The surface we are looking at is a mostly helical face of a DUF982 domain-containing protein from Mesorhizobium, where leucines and alanines lie among charged side chains. A minibinder of 94 residues covers it, chiefly with its third helix. The structures here are all computed, and whenever I speak of an effect on binding, I mean a prediction that has not been measured.

Here is the target: MQDKRFDMPVSVALGRSGNTIYKVERVAQAADVLLNRWPAVTGKSHVAARRACLAVLDGIKEASVARAAFVKAAADADILREDDYGRG

And here is the starting binder: VPLNVSRREMARLLLSLAREVREARRRRGEESERSSLYADAEEVRRNIKNVSLEMLEAILTTLRLLIRLMGDRELAEKVSEIHEAYEALKRRAQ

In silico complex, binder last:
Amino acid sequence: MQDKRFDMPVSVALGRSGNTIYKVERVAQAADVLLNRWPAVTGKSHVAARRACLAVLDGIKEASVARAAFVKAAADADILREDDYGRG
Amino acid sequence: VPLNVSRREMARLLLSLAREVREARRRRGEESERSSLYADAEEVRRNIKNVSLEMLEAILTTLRLLIRLMGDRELAEKVSEIHEAYEALKRRAQ
Repeated sequence: MQDKRFDMPVSVALGRSGNTIYKVERVAQAADVLLNRWPAVTGKSHVAARRACLAVLDGIKEASVARAAFVKAAADADILREDDYGRG
Repeated sequence: VPLNVSRREMARLLLSLAREVREARRRRGEESERSSLYADAEEVRRNIKNVSLEMLEAILTTLRLLIRLMGDRELAEKVSEIHEAYEALKRRAQ
């Protein structure tokens, strides 16, 4: 069984002041971030991202579907960070 | 879980399962008051007399995902039964 990985990582700003950059590379990681580390905002894009992650973990959809939904949720929450130079 | 539960009955089942999941997560050191589960449960509680299918689906999705990540087989069986009843409820509603 293959790990459910994103083709490219997604960087999100987490923590109380938004100073912790978390690099998300796997669908299970994205699910954990959505469920347990997200800022207090929940909305339709957050629900859609949860559904997409579940569908991928159930083997119904490709990881790229969850990545796209996760990126949209992160952008809507204003925590999406995509540094062109963000290798650290 | 009966397949003919009302929206309010479904809300009660989901809140009860949410309580079980929160307790299990607390024992694992993983529970957070800012988690999606806490937020979903609060919205359902606040609207218990007039809960929407959208609210029920949100908390159910969160529970299914959390339980999947925990790998808890007993909770997985419980949420699967509730999910089946929810799908039946959704079909009756439209």

Each candidate makes one mutation in the binder and is compared with the template, the best design so far.

We begin with T61I, in the third helix, which is computed to be favorable. Threonine lies against the target's R50 and R51, and isoleucine keeps the same neighbors. An arginine has a hydrocarbon stem beneath its charged tip, and a nonpolar side chain probably suits those stems better than a hydroxyl does. I61 goes into the template.

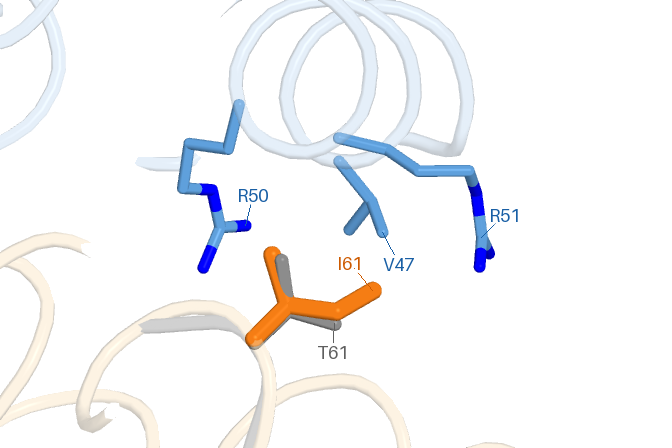
T61I beside the target's V47, R50 and R51, with the old side chain in gray, the new one in orange and target residues in blue. Only one of the repeated predictions is pictured each time, with dashes for its possible hydrogen bonds; the text goes by what most predictions agree on, which may be fewer bonds.

At the same position, I61D scores far below the template. Aspartate forms a salt bridge with the target's R51 and touches L54, but gives up isoleucine's packing against both arginines. Presumably the bridge cannot repay the cost of moving a charge out of water and into this greasy spot.

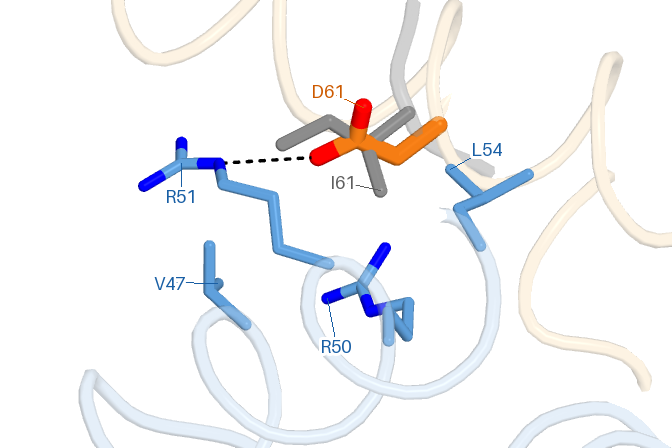
I61D with the target's V47, R50, R51 and L54.

I61L is predicted to be neutral. Leucine covers the target's R50 and R51 as isoleucine does, and also reaches L54. Nonpolar character seems to matter more here than the exact branching, and the template keeps I61.

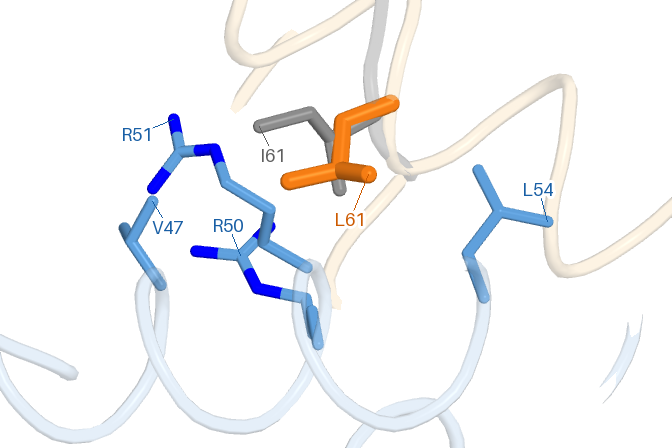
I61L among target residues V47, R50, R51 and L54.

One helical turn along, L65S is computed to be strongly unfavorable. The leucine nestles among the target's A31, L35, R50, C53 and L54, whereas serine retains only L35. The binder's L69 picks up a contact with the target's D32, but a small polar residue likely leaves this hydrophobic pocket poorly filled.

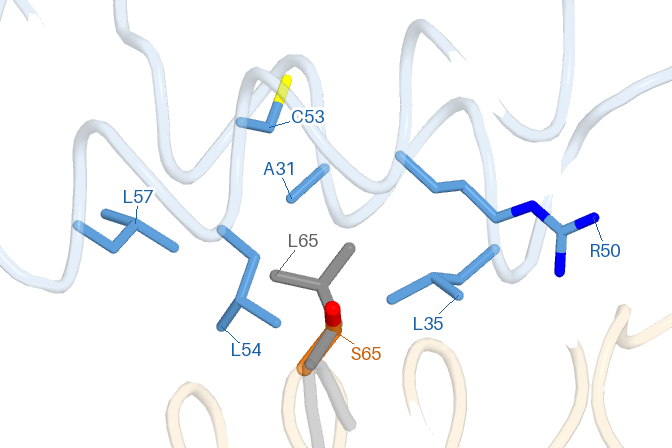
L65S and the target's A31, L35, R50, C53, L54 and L57.

Over in the second helix, S36Q is predicted to be beneficial. Serine touches the target's L35 and hydrogen-bonds to the backbone of L34. Glutamine gives up that bond, keeps the L35 contact and a backbone-to-backbone bond with it, and extends to lie against H46 and R50 and hydrogen-bond to T42. That longer reach plausibly explains the gain, and the template now carries Q36 along with I61.

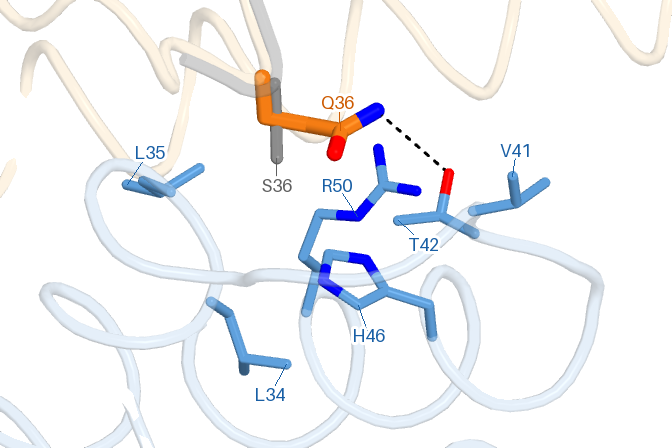
S36Q near the target's L34, L35, T42, H46 and R50.

Back in the third helix, R64S scores level with the template. Serine still touches the target's L54 but loses arginine's salt bridge to D58, and the binder's L65 slips away from the target's A31. The bridge apparently contributes little, as is common for ion pairs open to water.

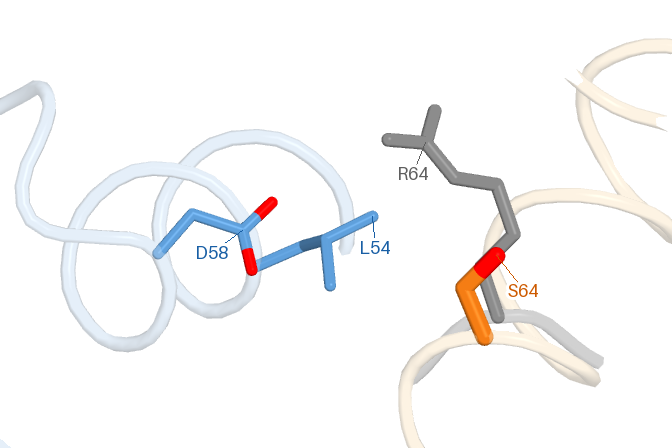
R64S with target residues L54 and D58.

Reversing a charge in that helix with E54K is predicted to be harmless. The glutamate only grazes the target's K44, and lysine makes no lasting contact, so there seems to be little to lose.

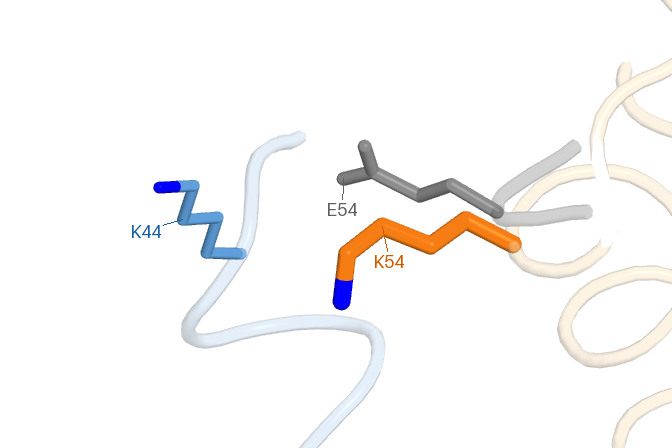
E54K and the target's K44.

In the first helix, R25K is computed to be neutral. Arginine hydrogen-bonds to the target's N36, while the shorter lysine just brushes it. That bond looks dispensable, though with no gain the template keeps R25.

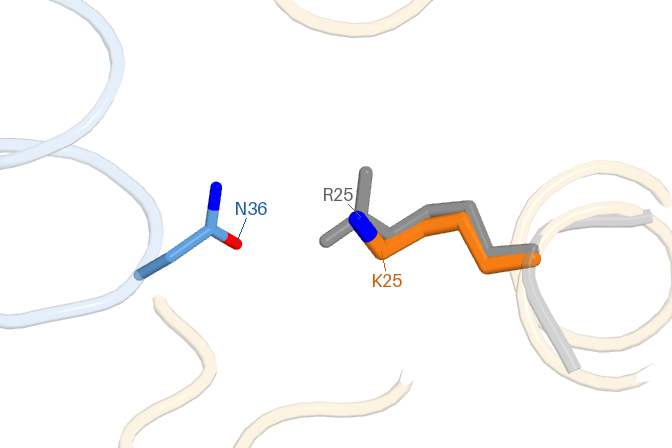
R25K next to the target's N36.

Next comes Q36H, which scores below the template. Histidine preserves the backbone bond with the target's L35 and the contacts with L35, H46 and R50. It still touches T42, but its hydrogen bond goes to R50 instead. A rigid ring may fit less comfortably than a flexible amide, or the T42 bond may be the more valuable one; we cannot separate the two.

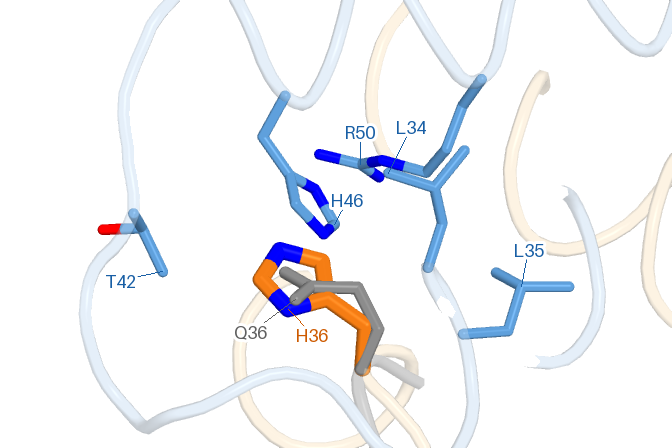
Q36H with the target's L34, L35, T42, H46 and R50.

For R68I, in the third helix, the predicted effect is neutral. In the template, arginine rests against the target's M1 and L57, hydrogen-bonds to the L57 backbone and pairs with D58. Isoleucine keeps just the nonpolar contacts, while the binder's I61 gains one with the target's L54. Packing may be enough at this position.

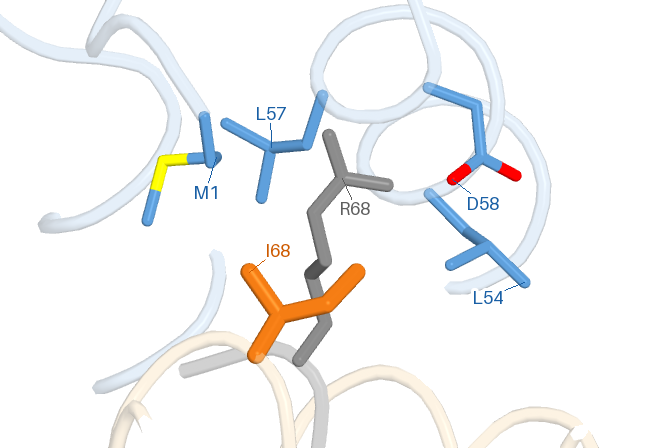
R68I beside target residues M1, L54, L57 and D58.

L65W is predicted to be strongly deleterious. Tryptophan keeps leucine's contacts with the target's A31, L35, C53 and L54, and exchanges R50 for L57. But the binder's L69 loses both its target partners, A28 and A31. I read this as a ring too large for the pocket, pushing the neighboring turn of helix off the surface.

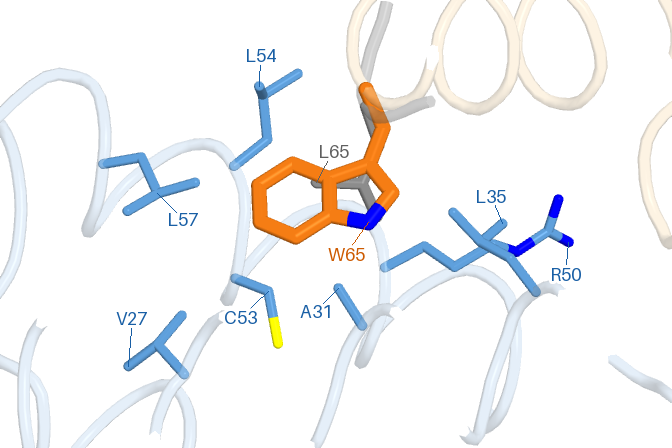
L65W among the target's V27, A31, L35, R50, C53, L54 and L57.

R64Y is computed to be unfavorable. Tyrosine stays against the target's L54 and loses the bridge to D58, but so did serine, at no apparent cost. Here, though, the binder's L69 also lets go of the target's A31, so the bulky ring may disturb how the helix sits.

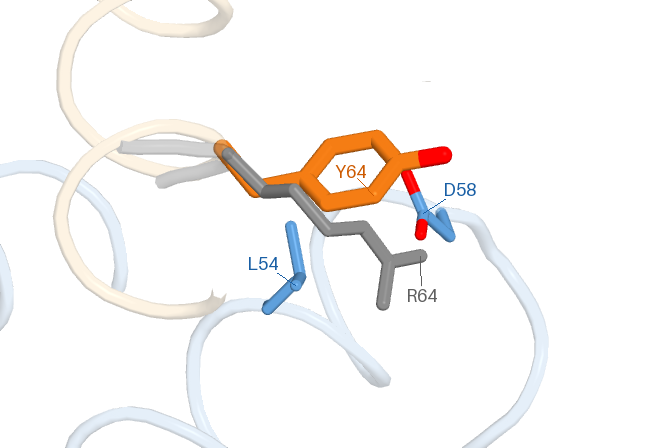
R64Y with the target's L54 and D58.

Elsewhere on that helix, L66Y scores about the same as the template. Leucine touches only the target's L35. Tyrosine keeps that contact, adds N36, and hydrogen-bonds to both N36 and the L35 backbone. The new bonds may simply replace bonds to water, and L66 stays.

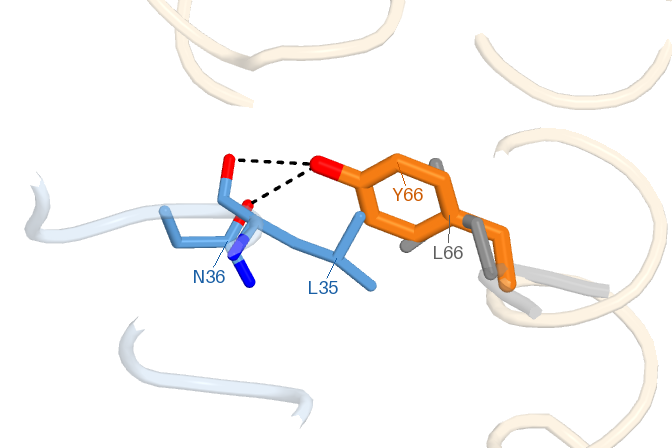
L66Y alongside target residues L35 and N36.

R68M is predicted to be harmless. Methionine drops arginine's bonds to the target's D58 and L57 backbone, keeps the contacts with M1 and L57, and adds L54. As with isoleucine, a nonpolar side chain appears to be an even trade.

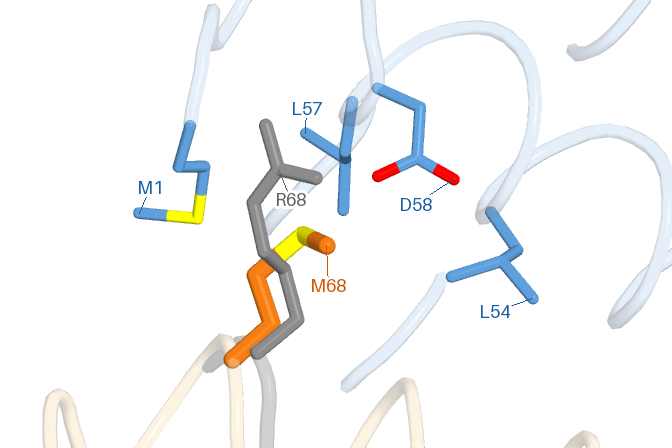
R68M and the target's M1, L54, L57 and D58.

With L65V, the computed effect is neutral. Valine holds on to the target's L35 and L54 but no longer reaches A31, R50 or C53. The contacts alone don't explain why that costs nothing. Taken with serine and tryptophan, it suggests that the pocket needs a nonpolar residue of moderate size, without having to be completely filled.

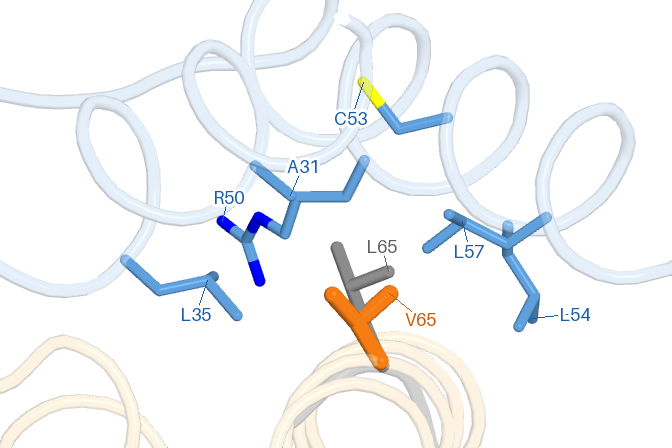
L65V with the target's A31, L35, R50, C53, L54 and L57.

Earlier in the same helix, E57D scores on a par with the template. Glutamate and the shorter aspartate both form a salt bridge with the target's R51, so either length seems to serve.

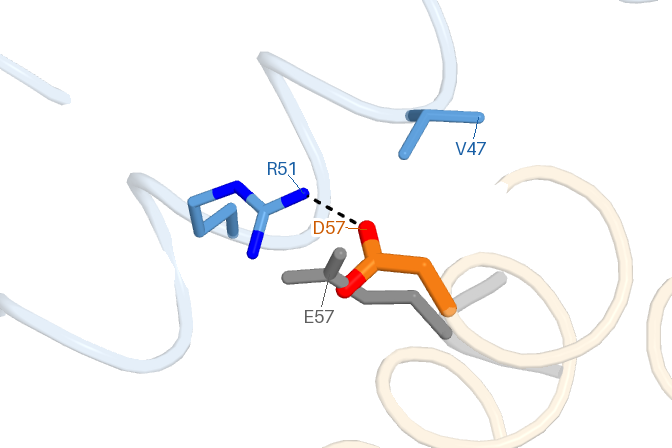
E57D near target residues V47 and R51.

E54P is predicted to be neutral. The glutamate's fleeting contact with the target's K44 disappears, and proline makes no stable contact of its own. Proline often disrupts helices, but this position is probably close enough to the start of the third helix to accept it.

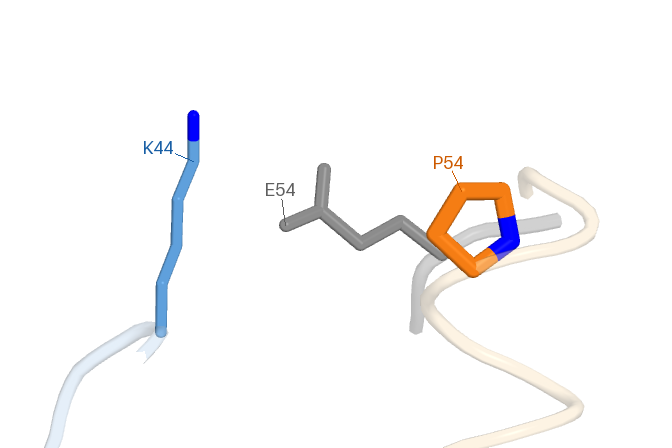
E54P beside the target's K44.

The best design overall therefore carries two mutations, T61I and S36Q. It scores far above the starting binder, and its interface is predicted with confidence.

Here is its sequence: VPLNVSRREMARLLLSLAREVREARRRRGEESERSQLYADAEEVRRNIKNVSLEMLEAILITLRLLIRLMGDRELAEKVSEIHEAYEALKRRAQ

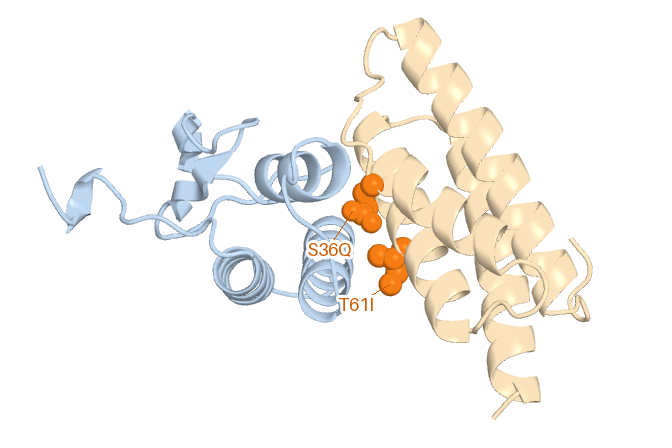
The final complex, with the target in pale blue, the binder in pale orange and the side chains that differ from the start as orange spheres.

So what does this target want from a binder? The predictions favor a nonpolar stripe along the third helix. At binder position 61, that means isoleucine or leucine against the stems of the target's R50 and R51. At 65, it means leucine or valine in the pocket between the target's L35 and L54. The binder's L69 continues the stripe over the target's A28 and A31, though it was never mutated. From the second helix, the predictions prefer glutamine at 36, reaching the target's T42, H46 and R50, over serine or histidine.

Around that core there is more freedom. Binder positions 25, 54, 66 and 68 accept the replacements tried, position 57 takes either acid, and neither of the arginine bridges to the target's D58 appears essential on its own. The things to avoid, by these predictions, are aspartate at 61, even with arginines beside it, a small polar residue or tryptophan at 65, and a bulky tyrosine at 64.